Binder edits against a DivIVA domain-containing protein

The target is a DivIVA domain-containing protein from Nonomuraea.

Target sequence: MNRFPRVMGMRSGYDPVEVDALIGRIEATLGRGPRDIEQVTADDVRRATFRARRGGYQETAVDFALEAFVVALETRAKSPVRLAMAEPTGEMLREEWFETQAARVERVAFRPGRMGTGYNEDEVDAFLDRIVATLRGTTDYPVTAKDVREAKFSTVLLRPGYLIADVDSFLAGIADVLKQRA

Starting minibinder sequence: SDLSDEEKRALIYIMGREQREPYRRLLEQYLPDLDEDELDEAVDRIEDRFIAVAEEDLDPFMEFLEDMLRRSQ

Folding the sequences together gives this model.
Amino acid sequence: MNRFPRVMGMRSGYDPVEVDALIGRIEATLGRGPRDIEQVTADDVRRATFRARRGGYQETAVDFALEAFVVALETRAKSPVRLAMAEPTGEMLREEWFETQAARVERVAFRPGRMGTGYNEDEVDAFLDRIVATLRGTTDYPVTAKDVREAKFSTVLLRPGYLIADVDSFLAGIADVLKQRA
Amino acid sequence: SDLSDEEKRALIYIMGREQREPYRRLLEQYLPDLDEDELDEAVDRIEDRFIAVAEEDLDPFMEFLEDMLRRSQ
Repeated sequence: MNRFPRVMGMRSGYDPVEVDALIGRIEATLGRGPRDIEQVTADDVRRATFRARRGGYQETAVDFALEAFVVALETRAKSPVRLAMAEPTGEMLREEWFETQAARVERVAFRPGRMGTGYNEDEVDAFLDRIVATLRGTTDYPVTAKDVREAKFSTVLLRPGYLIADVDSFLAGIADVLKQRA
Repeated sequence: SDLSDEEKRALIYIMGREQREPYRRLLEQYLPDLDEDELDEAVDRIEDRFIAVAEEDLDPFMEFLEDMLRRSQ
């Protein structure tokens, strides 16, 4: 599963490896990753550049996402309470972070799809329930990052379903969370 | 098939308004402790930056829009 659309043919886009690495650092800084990942500032994100890569990520899609992350990083920096809460001890941080991720999965809401092009809500919801149980350690059959990347959902024709882009974007982030839990 | 630059800019503003809910949900995931005023301010700032990026080069924006519509449909 790609975080962003790829350009077609021989056209150049941003190197996906470099983009994914920066996104991982941003997510860790925002509390969605282990504390051992190097953090970034909003200014670091603004100054980031990526190598050109044939078939890479569509530059405009990446640029829009990074602008949203810049705002998120700046907003976090203006909230001293959240910064003060960012320094708990060692292994406690990882389990608290994974519980935070489980709670976020339980609360996620997706936009409705358009014209019968959304994912089946029941299938997505059941998969999210499995992810929550995995993040909380309450299942004998954990979901892996590979399972998330390979997940397939049927689309619905007679109702909106969940907007595919929202689900795919969310699950791409969860795959990274699960990779870090393993 | 060919939109004028003025029509493309109008689409930028419409799309910027339509992206507020997805970005609001994204901010709620990353920053769950924001109050409503902080959240509204952050969404306003994201909308402004969306528009600024799109206006910088209309052709890449139109390609991105087409891809987004395909994925949403």

Nothing here is measured in an experiment; the structures and binding effects are all computational predictions.

1. We begin with P60R, in helix 3 of the binder, where the proline only grazes target T60. Under this edit, the interface is predicted to become stronger. The binder shifts, and the arginine rests against target T60, hydrogen bonds to it and forms a salt bridge with target D63. A long, positive side chain probably suits this polar, acidic spot. P60R is carried into the parent sequence, the best design so far, on which each new edit is made.

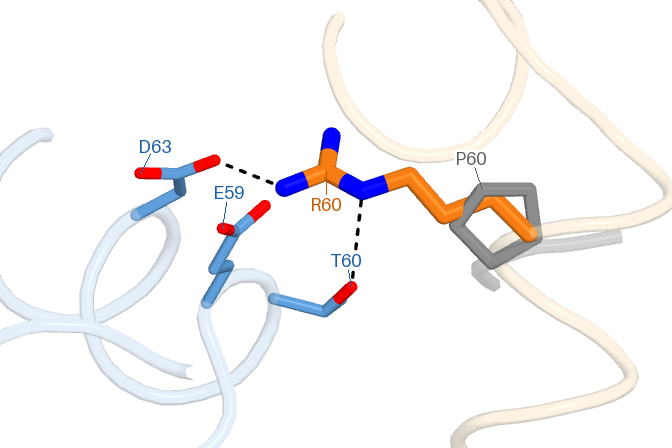
P60R, with the old side chain in gray, the new one in orange and target E59, T60 and D63 in blue. Throughout, dashed lines are the polar contacts of just the one model drawn; some don't hold up in repeat predictions, and the text doesn't count them.

2. R60H replaces that arginine, the partner of target T60 and D63. All told, the variant is expected to bind more weakly. In a shifted pose, histidine keeps the hydrogen bond but loses the packing and the salt bridge, likely because it is shorter and mostly uncharged. We keep arginine.

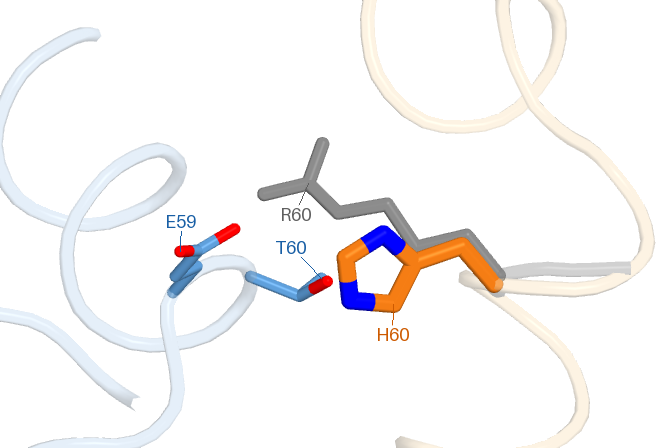
R60H beside target E59 and T60.

3. L31F changes a leucine in the loop after binder helix 1, which nestles against target A72, T75 and R76. Relative to the parent sequence, it makes the predicted interaction far weaker. The binder cannot be placed reliably, so we have no new contacts to read. The ring may be too bulky for this site, and leucine stays.

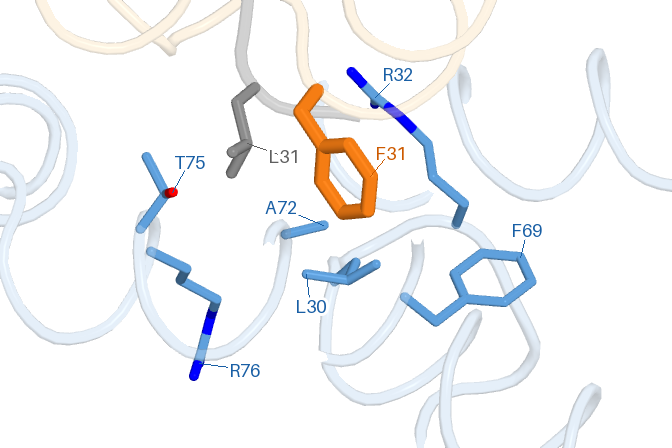
L31F overlaid on the earlier pose, near target A72, T75 and R76.

4. A42I enlarges a residue in binder helix 2 that just brushes target V71 and T75. Under this edit, the modelled interface becomes weaker. Isoleucine does press against target V71, A72 and T75, but the binder adopts a different pose. The added bulk plausibly disturbs the wider fit, so we retain alanine.

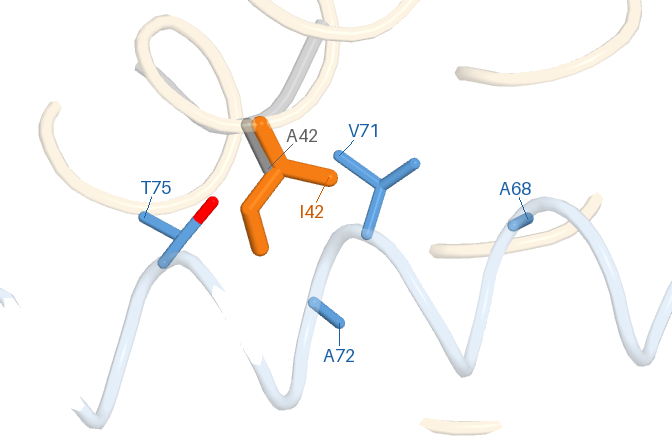
A42I with target A68, V71, A72 and T75.

5. This design combines L34H and I46M. Binder L34, in a loop, leans on target T75, while I46, in binder helix 2, sits against target A68 and V71. All told, the variant is predicted to bind far more weakly. No dependable pose emerges. Losing branched hydrophobic side chains may spoil the fit along the target helix, but we cannot separate the edits, and neither is kept.

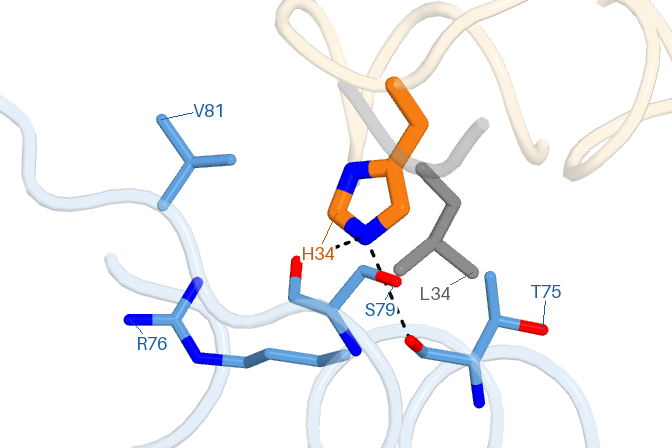
L34H near target T75, R76, S79 and V81.

6. P32I and D33L change neighbors in the binder loop. The proline has no persistent target contact, and the aspartate only skims target V81. Relative to the parent sequence, the pair makes the computed interaction weaker. Neither new residue holds a contact, so the interface offers little explanation. Altered loop shape is one possibility, and both edits are dropped.

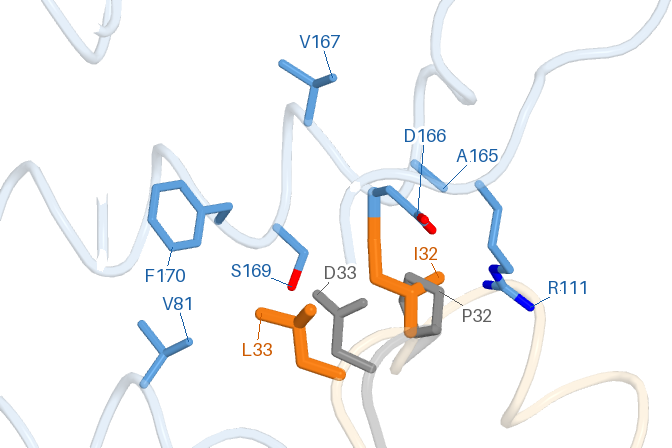
P32I and D33L, with target residues including V81, R111 and D166.

7. V53E edits binder helix 2, where valine lies against target F64 and E67. Under V53E, the interface is predicted to become far weaker. The pose is too uncertain to interpret, but a negative charge would probably be unwelcome beside an aromatic ring and another glutamate. Valine remains.

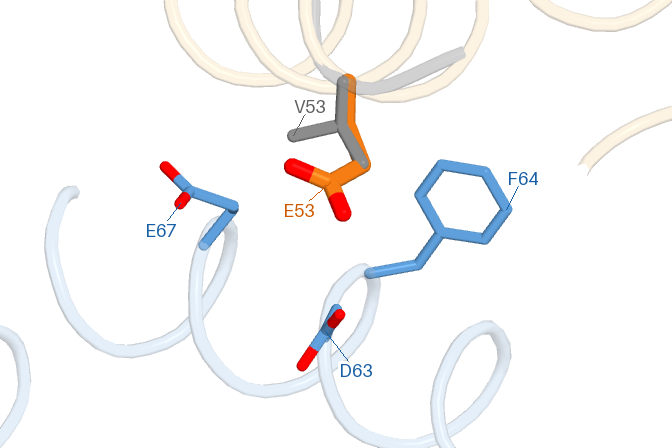
V53E overlaid on the earlier pose, beside target D63, F64 and E67.

8. F64S changes the binder's F64, in helix 3, which touches target T60, A61 and the target's own F64. All told, the variant is expected to bind more weakly. Serine hydrogen bonds to target T60, still packs there and makes a backbone hydrogen bond with target Q58, but no longer reaches target A61 or F64. As the pose shifts, binder R60 gains a salt bridge with target E59, binder D67 trades its hydrogen bond to target Q58 for a salt bridge with target R11, and binder R70 approaches that same positive residue. The polar gains apparently cannot replace the ring's packing, so the edit is set aside.

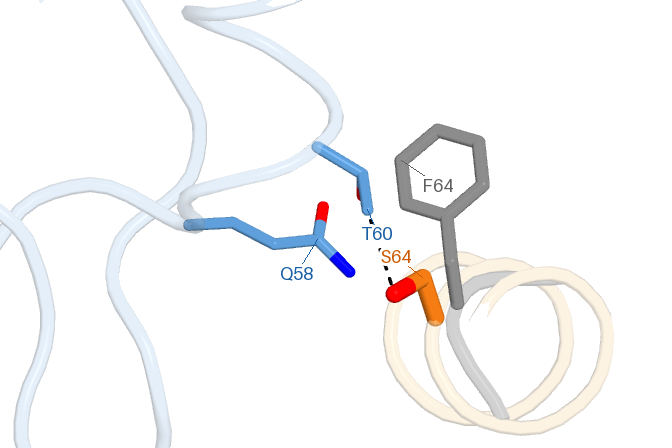
Binder F64S with target Q58 and T60.

9. E21K, in binder helix 1, comes with P32S in the loop. Neither original residue is in regular contact with the target. Relative to the parent sequence, the predicted interaction is about the same. The replacements also make no lasting contact, although the binder shifts and brings its L26 against target F69. These positions seem to tolerate this pair, but the parent sequence stands.

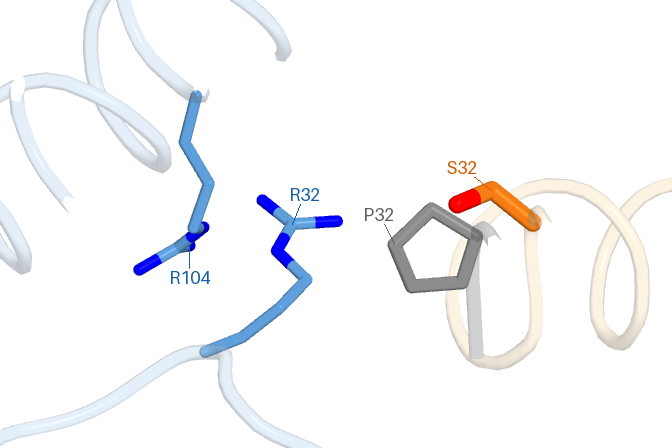
P32S with target R32 and R104.

10. Q29Y changes a glutamine in binder helix 1 that makes a backbone hydrogen bond with target R32. Under Q29Y, the modelled interface becomes stronger. Tyrosine preserves that bond and adds packing against target R32 and R111. Aromatic rings often lie favorably along arginine side chains, which may explain the gain. Q29Y joins the parent sequence.

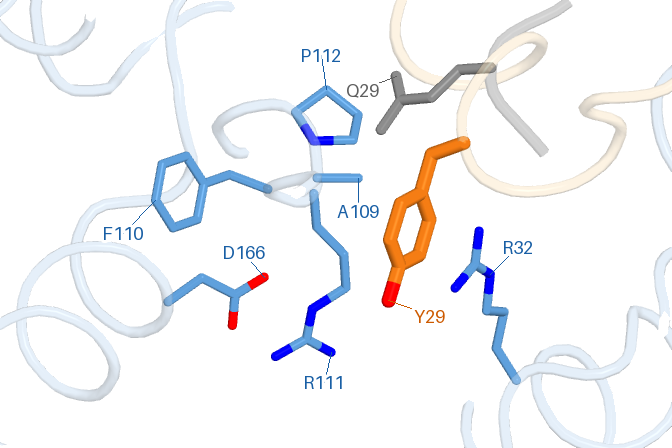
Q29Y among target residues including R32, F110 and R111.

11. Now we pair Y29F with F61L. The tyrosine contacts target R32 and R111, and F61, in binder helix 3, touches target F64. All told, this variant is predicted to bind more weakly. Binder F29 keeps its contacts with target R32 but loses target R111, while binder L61 still meets target F64. Packing also disappears between binder A54 and target F64, and between binder R60 and target T60. The missing hydroxyl, the smaller residue at 61, or both could be responsible, and we keep neither edit.

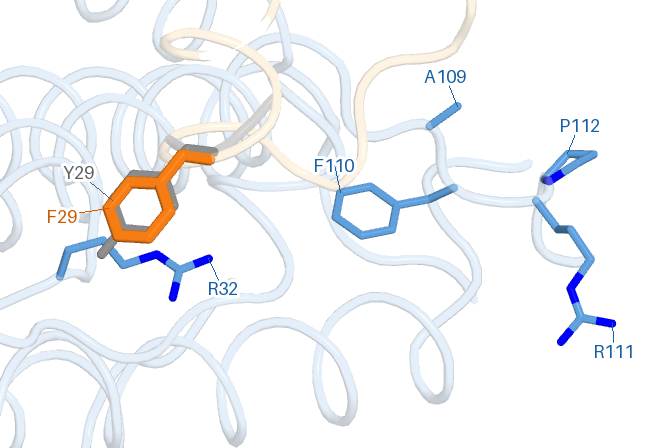
Y29F with target R32, A109, F110, R111 and P112.

12. R60E reverses the charge of the binder arginine that engages target T60 and D63. Relative to the parent sequence, it makes the expected interaction weaker. Like histidine, glutamate retains only the hydrogen bond to target T60. That suggests arginine's advantage lies in its packing and salt bridge, and it stays.

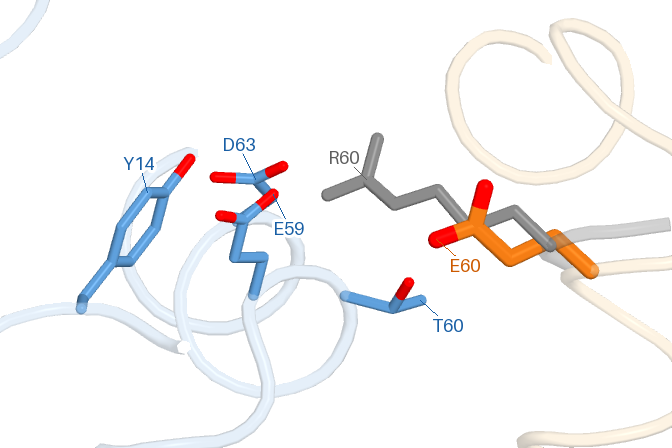
R60E near target Y14, E59, T60 and D63.

13. Y23W and F64Y arrive together. Binder Y23, in helix 1, rests on target A68, and binder F64 at this point touches target Q58, T60, A61 and F64. Under these edits, the interface is predicted to become stronger. The tryptophan only brushes target A68, the new tyrosine keeps the old packing except with target Q58, and binder E63 loses its salt bridge with target R11. These contacts do not explain the gain, and neither edit can be credited alone. Both enter the parent sequence.

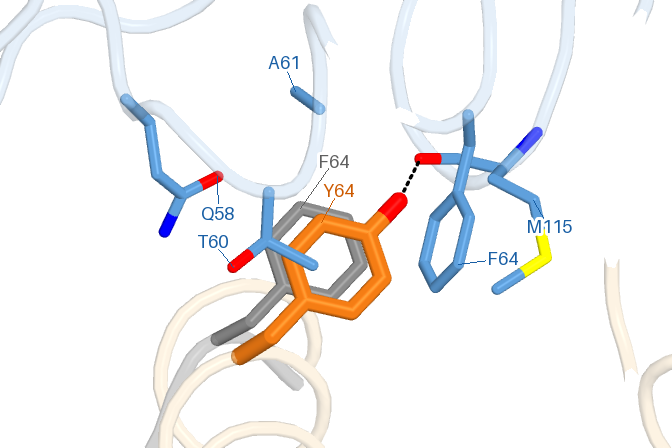
Binder F64Y with target Q58, T60, A61, F64 and M115.

14. L31Q returns us to the binder's loop leucine, against target A72, T75 and R76. All told, the variant is expected to bind far more weakly. The pose shifts, and glutamine makes hydrogen bonds to the backbone of target A72 and T75 in place of the packing. Binder R45 also moves away from the like charge of target K78. Taken with L31F, this suggests that the site needs both leucine's shape and its hydrophobicity, so we leave it in place.

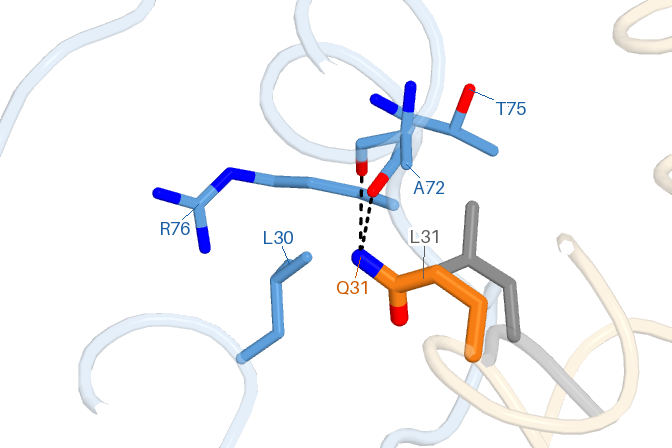
L31Q beside target L30, A72, T75 and R76.

15. R49N edits an arginine in binder helix 2 that lies along target E67 and V71, forms a salt bridge with that glutamate and sits near the positive target R46. Relative to the parent sequence, the computed interaction is weaker. Asparagine touches and hydrogen bonds to target E67, but gives up the salt bridge and the contact with target V71. Those losses probably outweigh any relief from repulsion, and arginine is retained.

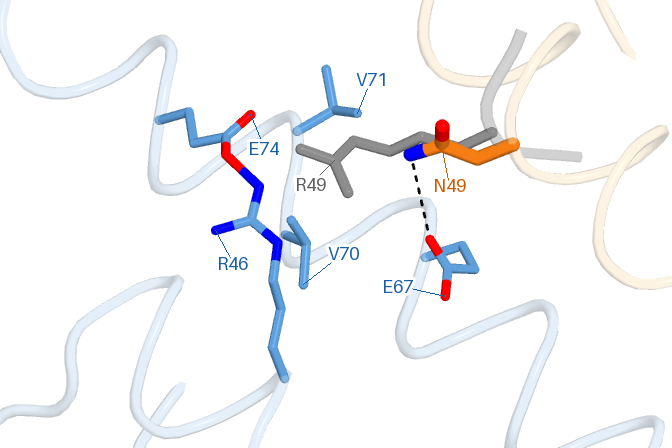
R49N with target R46, E67, V70, V71 and E74.

16. M68Q replaces a methionine in binder helix 3 that has no sustained target contact. Under M68Q, the predicted interface becomes neither clearly stronger nor weaker. The pose shifts, and glutamine lightly touches target P5 and Q58, probably too lightly to matter. The parent sequence is unchanged.

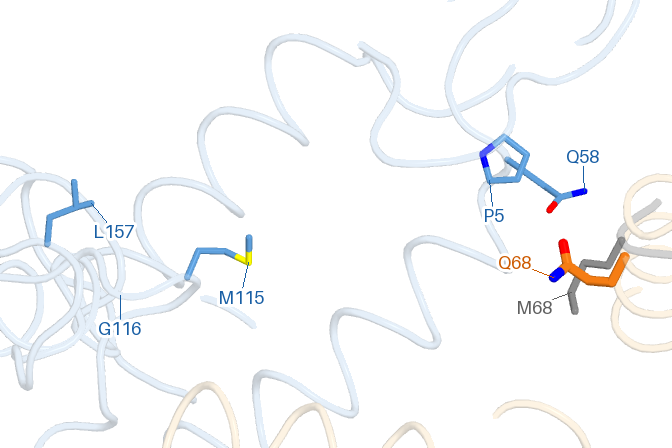
M68Q with target residues including P5 and Q58.

17. L26P edits binder helix 1 at a leucine with no consistent target contact in the parent sequence. All told, the variant is predicted to bind more weakly. Proline makes no steady contact either, but the pose shifts. Binder W23 settles against target A65 and A68, while binder R49 moves away from target R46 and V71, and binder A54 leaves target F64. Proline may distort the helix and so disturb distant contacts, and the edit is not kept.

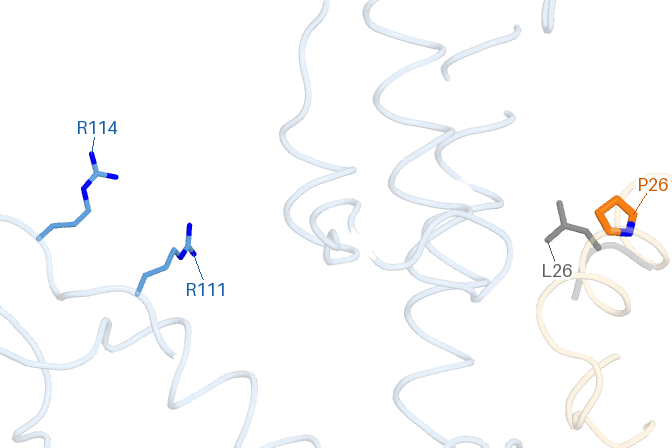
L26P with target R111 and R114.

The best design overall is design 13, carrying Y23W, Q29Y, P60R and F64Y. It is predicted to bind far more strongly than the starting design, and its interface is modelled with confidence.

Final sequence: SDLSDEEKRALIYIMGREQREPWRRLLEYYLPDLDEDELDEAVDRIEDRFIAVAEEDLDRFMEYLEDMLRRSQ

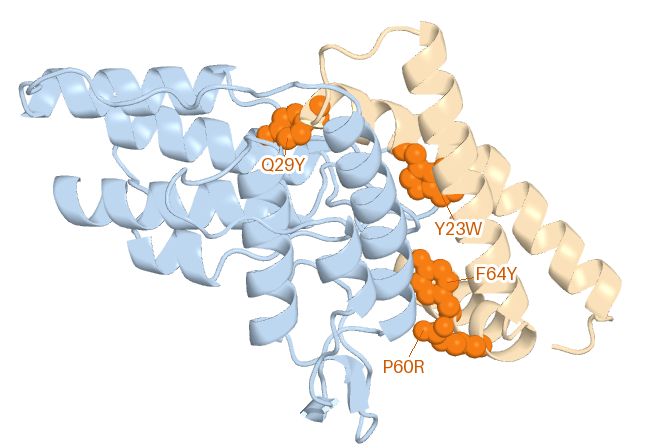
The final complex, with the target in pale blue, the binder in pale orange and side chains that differ from the start as orange spheres.

So what does this target want? The predictions favor a closely fitted hydrophobic face along the target helix from F64 to R76. Binder L27, L31, L34 and I46 cover the stretch from target A68 to R76, while binder F50, V53, A54, F61 and Y64 gather around target F64. Among the binder residues tried, the predictions prefer leucine at 31, a small alanine at 42, valine at 53 and an aromatic ring at 64, with tyrosine there tested only alongside W23.

Around that face, they favor binder arginines at 60 and 49, reaching target D63 and E67, and tyrosine at 29 against target R32. Binder Y30 hydrogen bonds to target E27 and binder R45 pairs with target E74, though neither is varied here. The predictions argue against a bulky ring or a polar amide at binder position 31, extra bulk at 42, negative charge at 53 or 60, a small polar residue at 64 and proline at 26. They also caution against trading close packing or a salt bridge for hydrogen bonds alone.